# A nanobody against a phage gp6-like connector protein, residue by residue

The starting design is a nanobody modelled against the phage gp6-like head-tail connector protein from Bacillaceae. Its long CDR3 loop lies along a strand of the target and rests its side chains on the neighbouring helices.

Target sequence: MDVQTIKTMLGITTDRHDAYLKEVIPLFIDFAKDYCNNKFLVNGEEKLPAGVKLFVAKAIEFNMSPSNLSGRSMGDVSYSFETELPETVMRHLKPYRILRVK

Starting nanobody: QVQLVETGGGLVQPGGSLRLSCTASGFTFSDFSMRWVRQAPGKGLEWLSGIRANSGMTTYADSVKGRFTISRDNAKNTLYLQMNSLQPDDTAVYFCAAFSVTEGPDGLTATLKYYWGQGTQVTVSS

Folding the sequences together gives this model.
């Protein structure tokens, strides 16, 4: 899953968020794997279901407003944040969650 | 106050080795998954490696697989990156990052915490 895929899903037409997107896409994929307790492997290769890809796009869209990526010539931004993802974003992961004993 | 401090950077010759450390404070280190990311001059951020809190599972980018080893010591609140067979292309600022996912009390939301360090410079040059 790459920057252009997310830009297409979210209707982003500029390049000014590319550094942010490149950094956070792997983060939200790791989030999904941890929440779902699932590596999403098919034949040893990562293959994300469509609903997981939608979660990543929606989580990124939700998280973008506190992050301003403009103004950096190298295109990279260090991030520290705490955010509560709402039910409308989290619902996309629920079908893929593997039940675990507490 | 959350803090991640990277150390162990420096100048090394091609083929050499370095071990980076990242010391954490202000949060329960053992609850957080940890990552190493680097930024070469004039380049974007490159994810290198991760180690999960719950399973200890490690992952590596293809560019460093077999040369770099991530590990953690929860008793010392420290993340490590052992870097071997260093080449000029490995020259960068190296950052550690921490993240955790906590389910909300009603199970309908989740909280993400994501913290960055300040970075340490690694220069590979003859």
């Amino acid at each position: 899953m790459d920057v252009q895929t997310i830009k297409t899903m979210l209707g982003i037409t500029t390049d000014r968020h590319d550094a942010y997107l490149k950094e956070v896409i792997p983060l939200f994929i790791d989030f999904a794997k941890d929440y779902c307790n699932n590596k999403f492997l098919v034949n040893g290769e990562e293959k994300l279901p469509a609903g997981v890809k939608l979660f990543v796009a929606k989580a990124i869209e939700f998280n973008m407003s506190p992050s301003n990526l403009s103004g950096r010539s190298m295109g990279d931004v260090s991030y520290s944040f705490e955010t509560e993802l709402p039910e409308t974003v989290m619902r996309h992961l629920k079908p893929y969650r593997i039940l675990r004993v507490k | 106050q959350v803090q991640l401090v990277e150390t162990g950077g420096g100048l090394v010759q091609p083929g050499g080795s370095l071990r980076l450390s990242c010391t954490a404070s202000g949060f329960t280190f053992s609850d957080f998954s940890m990552r190493w990311v680097r930024q070469a001059p004039g380049k974007g951020l490159e994810w290198l490696s991760g180690i999960r809190a719950n399973s200890g599972m490690t992952t590596y980018a293809d560019s460093v697989k077999g040369r770099f080893t991530i590990s953690r010591d929860n008793a010392k609140n420290t993340l490590y990156l052992q870097m071997n067979s260093l080449q000029p292309d490995d020259t960068a600022v190296y950052f550690c990052a921490a993240f955790s996912v906590t389910e909300g009390p009603d199970g309908l939301t989740a909280t993400l915490k994501y913290y960055w360090g300040q970075g340490t410079q690694v220069t590979v040059s003859s």

Everything said here about structures and binding comes from computed predictions, and none of it is measured. Residues are numbered sequentially along each chain, without an antibody numbering scheme.

In CDR3, the backbones of Ala110, Leu112 and Tyr114 form hydrogen bonds with those of target Leu85, Thr83 and Phe81, respectively. Their side chains, together with binder Phe99 and Val101, cover a hydrophobic patch that includes target Leu27, Phe28, Phe31 and Phe81. Binder Thr109 hydrogen-bonds to target Glu84, and binder Glu103 forms a salt bridge with target Arg97. CDR2 meets target Lys39 through Met57, while framework residues Leu45 and Trp116 lie against target Glu23.

Each candidate makes one replacement in the reference, which is the best design so far and initially the starting nanobody.

## CDR1 and the acidic side of the helix

With glutamate in place of Arg35, the candidate ranks about the same as the reference, and arginine stays. The arginine only grazes target Glu23, Leu27 and Asp30, whereas the glutamate sits against Glu23, bringing like charges together. That this reversal is tolerated suggests the position contributes little in the starting pose.

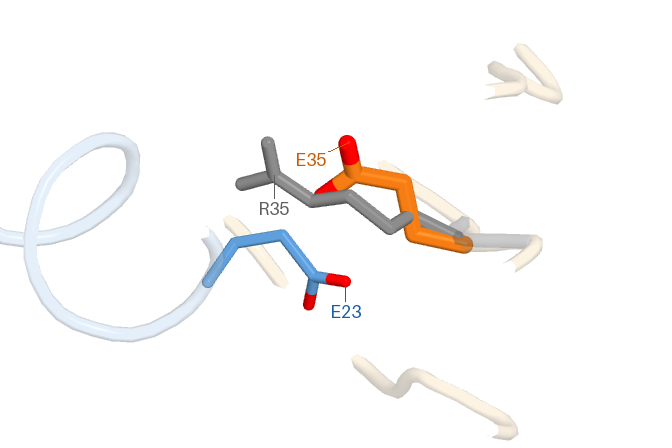
Glutamate (orange) in place of Arg35 (gray) is shown beside target Glu23 (blue), with the old binder laid onto the new pose. The close-ups each come from a single predicted structure, whose polar contacts are dashed; the text follows the consensus of the predictions, so the two can differ.

Asparagine in place of Ser33 makes computed binding go up. The serine has no lasting contact with the target, while the longer asparagine just reaches target Asp34. Elsewhere, binder Arg35, Trp47 and Arg52 gain contacts with target Leu27, Pro26 and Lys33, respectively, so the benefit may come from closer seating of this whole face. This candidate becomes the reference.

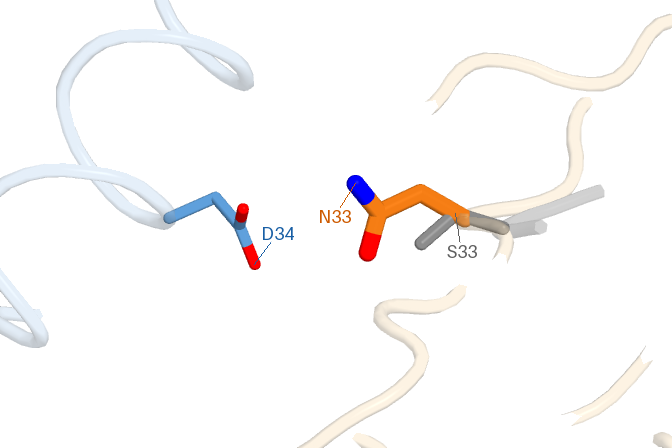
Asparagine in place of Ser33 is shown with target Asp34.

## CDR3 along the target strand

The candidate with aspartate in place of Leu112 ranks far lower. Leucine nestles among target Phe28, Phe31 and Phe81 while its backbone pairs with Thr83. With aspartate, the complex cannot be modelled reliably, so its contacts are unknown. The likely difficulty is the cost of stripping water from a carboxylate and burying it among aromatic rings. Leu112 is kept.

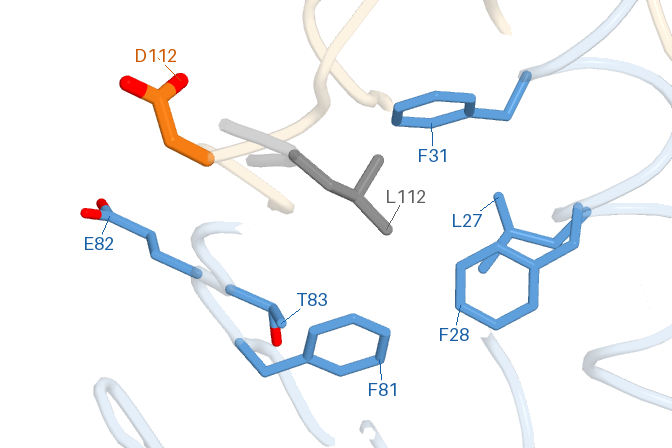
Aspartate in place of Leu112 is laid onto the earlier design's pose, among target Leu27, Phe28, Phe31, Phe81 and Thr83.

Computed binding holds about steady with asparagine in place of Tyr115. The tyrosine's hydrogen bond to target Glu82 gives way to a faint contact with Ser80. Binder Thr111 picks up a contact with Glu82, and binder Val101 loses one with target Tyr35. The hydrogen bond appears dispensable, but with no gain the reference stands.

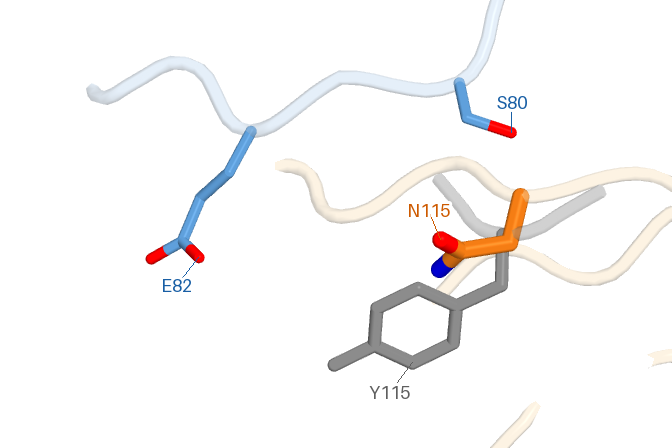
Asparagine in place of Tyr115 appears with target Ser80 and Glu82.

Methionine in place of Tyr114 leaves the ranking essentially unchanged and is not adopted. It preserves the backbone bond and packing with target Phe81 but gives up the tyrosine's hydrogen bond to Glu23 and its contact with Leu27. The pose also shifts: binder Asn33 now meets target Leu27, and binder Phe99 and Val101 meet target Phe28, while the contacts recently gained by Arg35, Trp47 and Arg52 disappear. The tie may reflect one set of contacts traded for another.

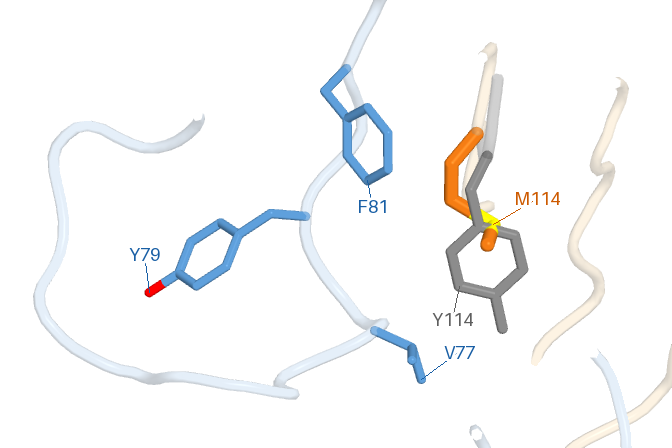
Methionine in place of Tyr114 is shown with target Val77, Tyr79 and Phe81, with the old binder laid onto the new pose.

Phenylalanine in place of Tyr115 ranks roughly level with the reference, which keeps its tyrosine. Lacking the hydroxyl, the ring loses the hydrogen bond to target Glu82 and only brushes Ser80. Binder Thr111 again comes against Glu82, and binder Arg52 leaves target Lys33. Since a small amide and a nonpolar ring fare alike, this position seems permissive.

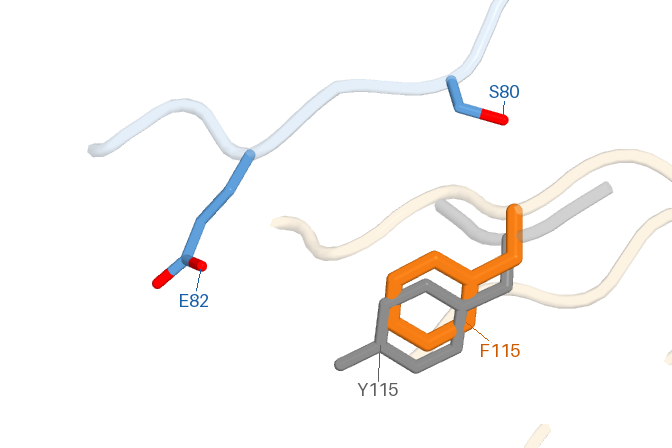
Phenylalanine in place of Tyr115 is drawn with target Ser80 and Glu82.

## The tip of CDR2

With aspartate in place of Ser55, the candidate ranks higher and becomes the reference, carrying Asn33 with it. Serine makes no consistent contact, whereas aspartate comes just within reach of target Lys39. Binder Trp116 meanwhile loses its contact with target Ser78. Opposite charges attract even without close packing, which could explain a gain from so light a touch.

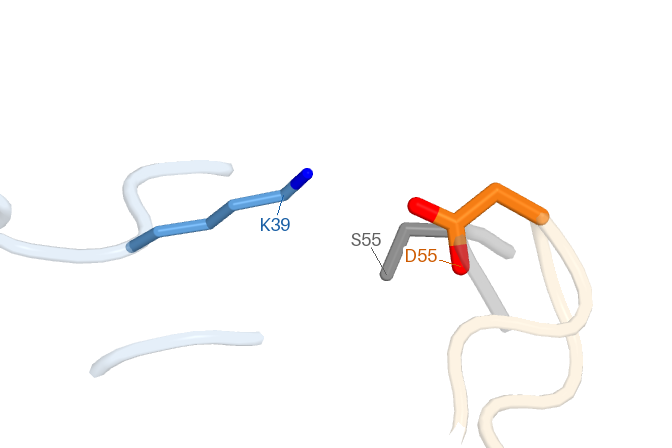
Aspartate in place of Ser55 is shown with target Lys39.

## CDR3 between strand and helix

Leucine in place of Thr109 sends computed binding far down. Threonine hydrogen-bonds to target Glu84 and fits against both Glu84 and Pro86, while the leucine candidate yields no dependable binding arrangement. Leucine is larger and has no hydroxyl, so crowding, the missing bond or both may be responsible. Threonine stays.

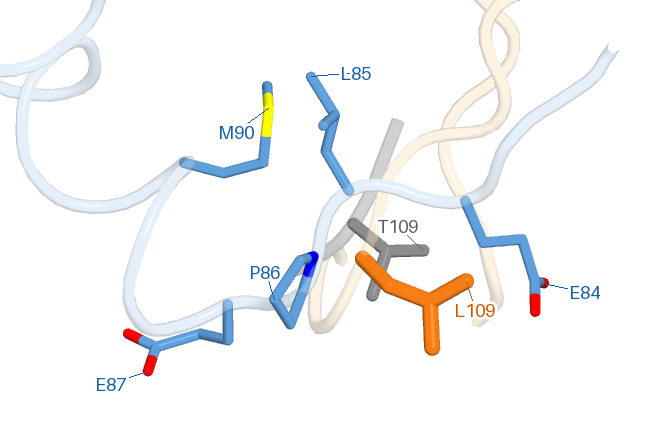
Leucine in place of Thr109 appears with target Glu84, Leu85, Pro86, Glu87 and Met90.

Isoleucine in place of Thr111 makes little difference to computed binding and is not carried forward. Threonine skims target Thr83 and Glu84, and isoleucine lies more fully against Glu84. Binder Ala110 gains a contact with target Phe31, but binder Leu45, Phe95 and Val101 lose theirs with target Glu23, Val77 and Asp34, respectively. The gains and losses may simply offset each other.

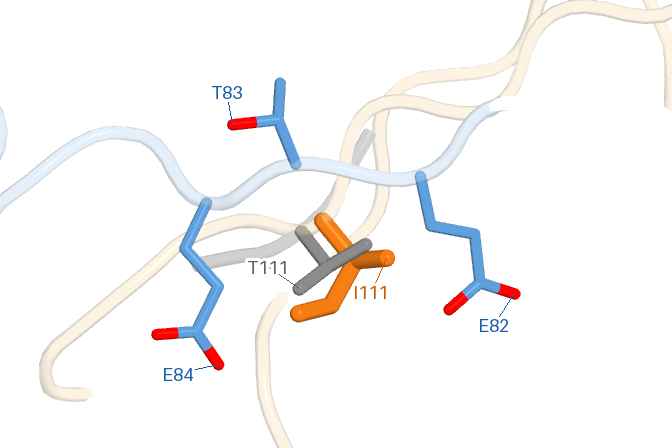
Isoleucine in place of Thr111 is shown with target Glu82, Thr83 and Glu84.

The candidate with arginine in place of the binder's Val101 ranks lower. Valine fits against target Phe31, Asp34 and Tyr35. Arginine retains Phe31 and forms a salt bridge with Asp34, and binder Gly107 and Ala110 gain contacts nearby. However, binder Glu103 loses its hydrogen bond to target Tyr35, and binder Met57 and Phe99 part from target Lys39 and Asp30. The salt bridge apparently does not repay the disturbance caused by a long side chain, and valine is retained.

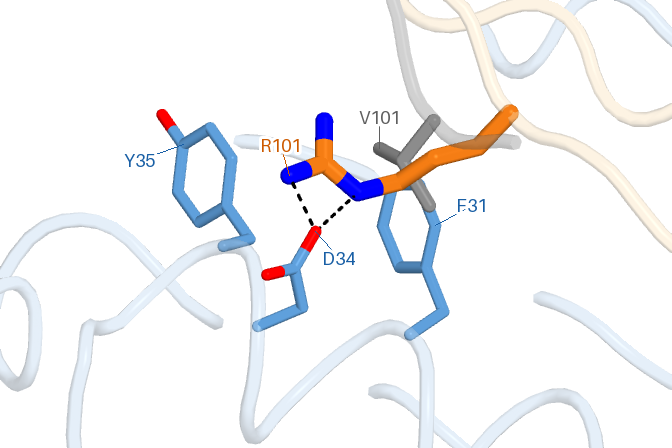
Arginine in place of binder Val101 is drawn with target Phe31, Asp34 and Tyr35.

With phenylalanine in place of Tyr114, computed binding goes down, so tyrosine remains. The ring still touches target Leu27 and Phe81 and the backbone bond survives, but the hydrogen bond to Glu23 is gone. Among other changes, binder Arg35 gains a salt bridge with target Asp30, while binder Arg52 comes close to the like charge of target Arg100. The hydroxyl probably helps in this pose, although the methionine candidate, in its shifted pose, manages without it.

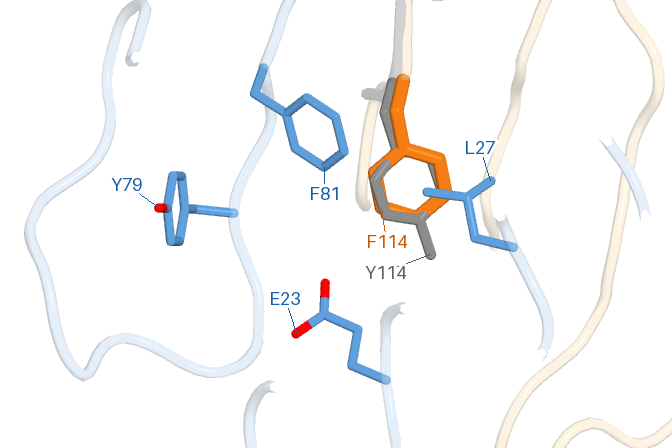
Phenylalanine in place of Tyr114 appears with target Glu23, Leu27, Tyr79 and Phe81.

## CDR2 and the loop around target Lys39

Aspartate in place of Arg52 ranks far higher. The arginine hovers at the edge of target Asn37 and Lys39, putting one positive charge near another, whereas aspartate forms a salt bridge with Lys39. Binder Arg35 also gains a salt bridge with target Asp30, and binder Trp116 exchanges its contact with target Glu23 for one with Ser78. Turning repulsion into attraction is the likeliest explanation. Asp52 joins Asn33 and Asp55 in the new reference.

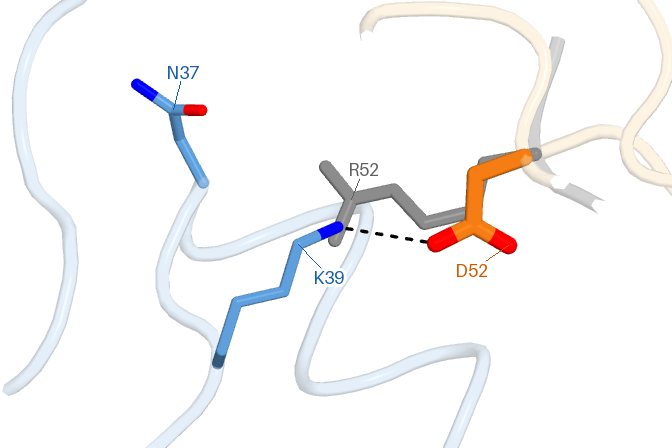
Aspartate in place of Arg52 is shown with target Asn37 and Lys39.

## Side chains near target Leu27

Computed binding goes down sharply with leucine in place of Tyr114, and the reference is unchanged. Leucine keeps the backbone bond and the contacts with target Leu27 and Phe81, but cannot hydrogen-bond to Glu23. Binder Met57, Phe99 and Ala110 also lose touch with target Lys39, Leu27 and Tyr35, respectively. Methionine lacks the hydroxyl too, so the missing bond cannot be the whole reason. Perhaps branched leucine neither fills the space of a flat ring nor allows the adjustment that flexible methionine does.

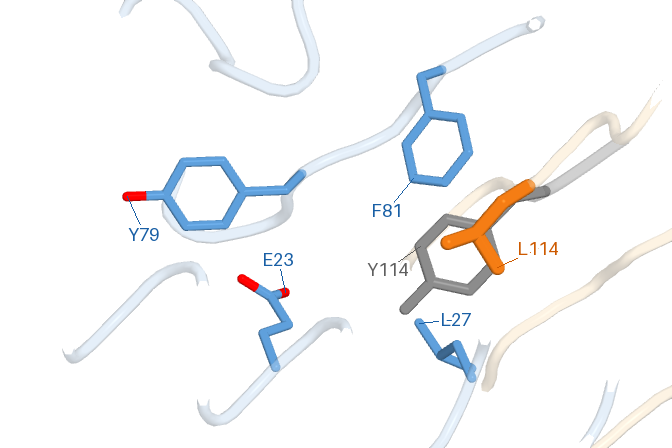
Leucine in place of Tyr114 is drawn with target Glu23, Leu27, Tyr79 and Phe81.

With histidine in place of Arg35, the candidate ranks far lower and is set aside. Arginine now forms a salt bridge with target Asp30, which the shorter, mostly neutral histidine is unlikely to reproduce, and no trustworthy pose emerges for it. Glutamate is tolerated here in the starting design, where that bridge is absent. This suggests that a position's importance can change as its neighbours change.

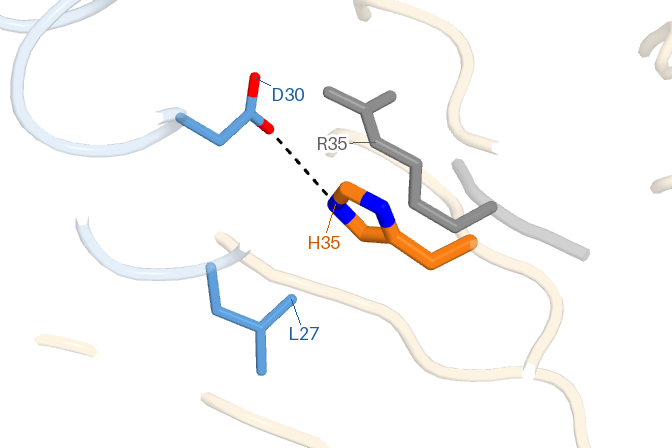
Histidine in place of Arg35 appears with target Leu27 and Asp30.

## The CDR2 rim

Glutamine in place of Met57 ranks on a par with the reference, and methionine stays. Methionine lies against target Lys39, while glutamine makes only marginal contact with it. With binder Asp52 already engaging that lysine, the extra packing may matter little.

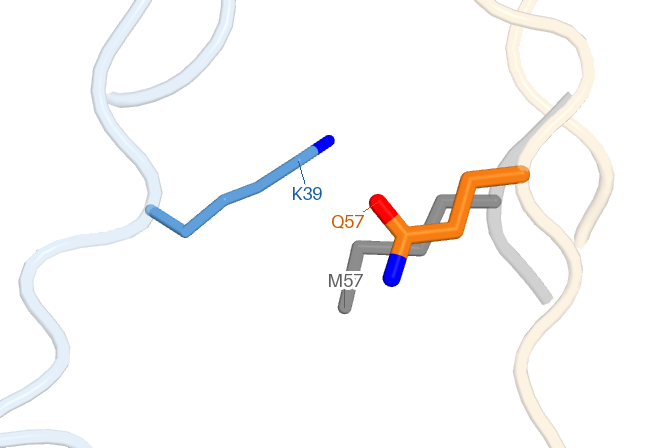
Glutamine in place of Met57 is shown with target Lys39.

Tryptophan in place of Asn54 leaves computed binding about where it is. Asparagine lightly touches target Asp34 and Arg100, and the large indole spreads over Arg100, Val101 and Lys102 at the target's C-terminus. The added contacts do not explain the tie, though a chain end may be too mobile to offer much. The reference keeps Asn54.

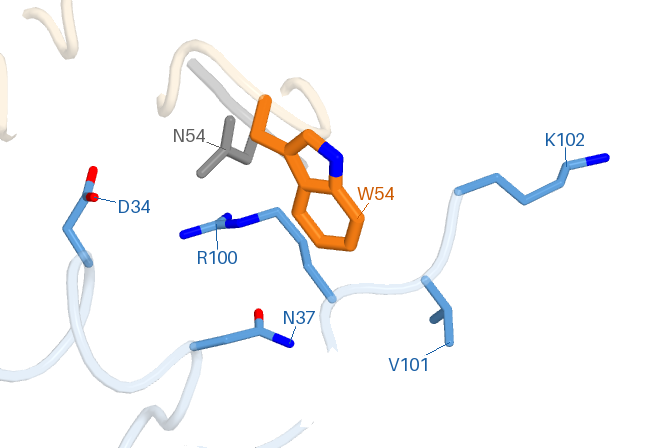
Tryptophan in place of Asn54 is drawn with target Asp34, Asn37, Arg100, Val101 and Lys102.

## CDR3 around target Phe31

The candidate with phenylalanine in place of Leu112 ranks lower, so leucine is kept. Both side chains meet target Leu27, Phe28, Phe31 and Phe81, and the backbone bond to Thr83 persists. Packing against Thr83 is lost, however, as are the contacts of binder Phe99 with target Leu27 and the packing of binder Glu103 and Ala110 against target Tyr35. The ring has suitable chemistry for the pocket, but its bulk probably lifts its neighbours away.

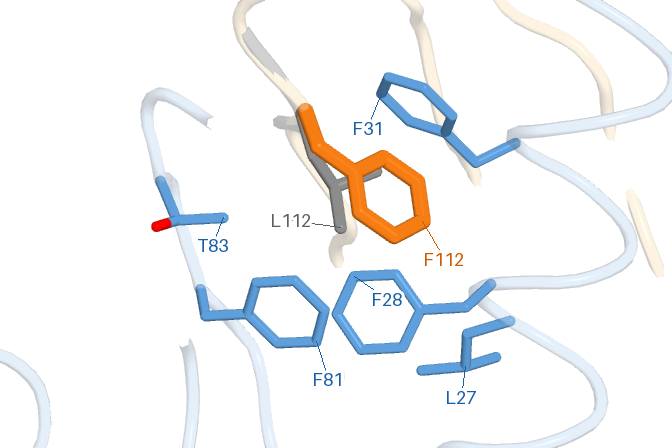
Phenylalanine in place of Leu112 appears among target Leu27, Phe28, Phe31, Phe81 and Thr83.

Tyrosine in place of the binder's Val101 brings computed binding down and is not adopted. It touches target Phe31, Asp34 and Tyr35, just as valine does, and binder Asn54 gains a hydrogen bond to Asp34. Yet binder Asn33 and Glu103 lose their hydrogen bonds to target Asp34 and Tyr35, and binder Ala110 comes away from Tyr35. As with arginine, a large side chain here seems to unsettle the surrounding contacts.

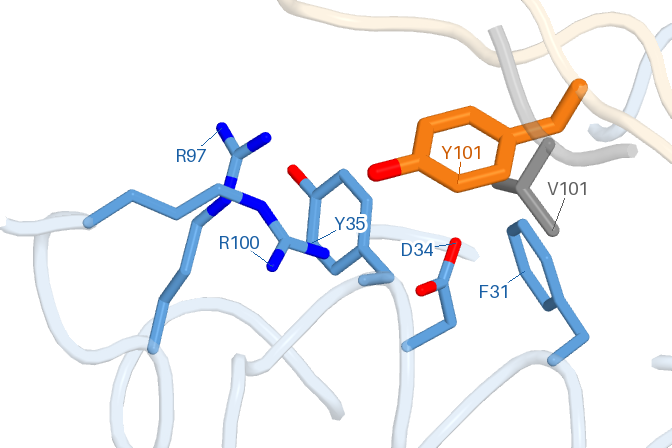
Tyrosine in place of binder Val101 is shown with target Phe31, Asp34, Tyr35, Arg97 and Arg100.

## The interface as a whole

The best design overall has asparagine in place of Ser33, aspartate in place of Arg52 and aspartate in place of Ser55. It ranks far higher than the starting nanobody, and its interface is predicted with confidence.

Final nanobody: QVQLVETGGGLVQPGGSLRLSCTASGFTFSDFNMRWVRQAPGKGLEWLSGIDANDGMTTYADSVKGRFTISRDNAKNTLYLQMNSLQPDDTAVYFCAAFSVTEGPDGLTATLKYYWGQGTQVTVSS

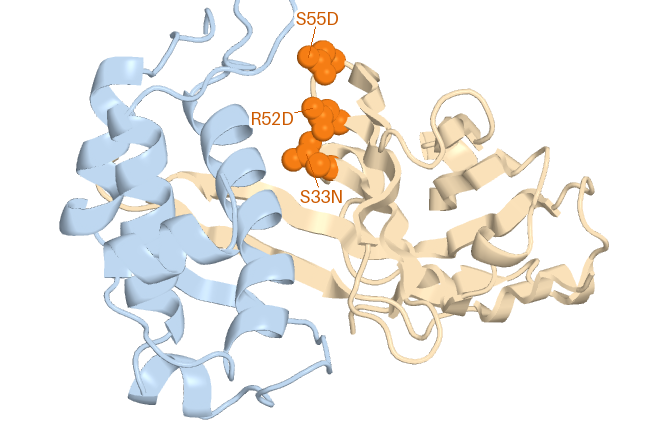
The whole final complex shows the target in pale blue and the binder in pale orange, with binder Asn33, Asp52 and Asp55 as orange spheres.

The predictions favor a binder whose CDR3 pairs with the target strand and covers the hydrophobic patch with closely fitting side chains. That means leucine at 112, compact valine at 101 and small, hydrogen-bonding threonine at 109. Tyrosine suits 114, where it reaches both the patch and target Glu23, and only methionine, with a shifted pose, matches it among the alternatives tried.

Around that core, the predictions favor complementary charges and polar partners. Binder Asp52 and Asp55 both form salt bridges with target Lys39, binder Arg35 pairs with target Asp30, and binder Asn33 hydrogen-bonds to target Asp34. Binder positions 54, 57, 111 and 115 accept the replacements tried without a computed gain.

The models argue against charge or extra bulk at 112, large side chains at 101, leucine at 109, and leucine or phenylalanine at 114. They also disfavor a positive charge at 52, next to target Lys39, and histidine at 35 where arginine bridges to target Asp30.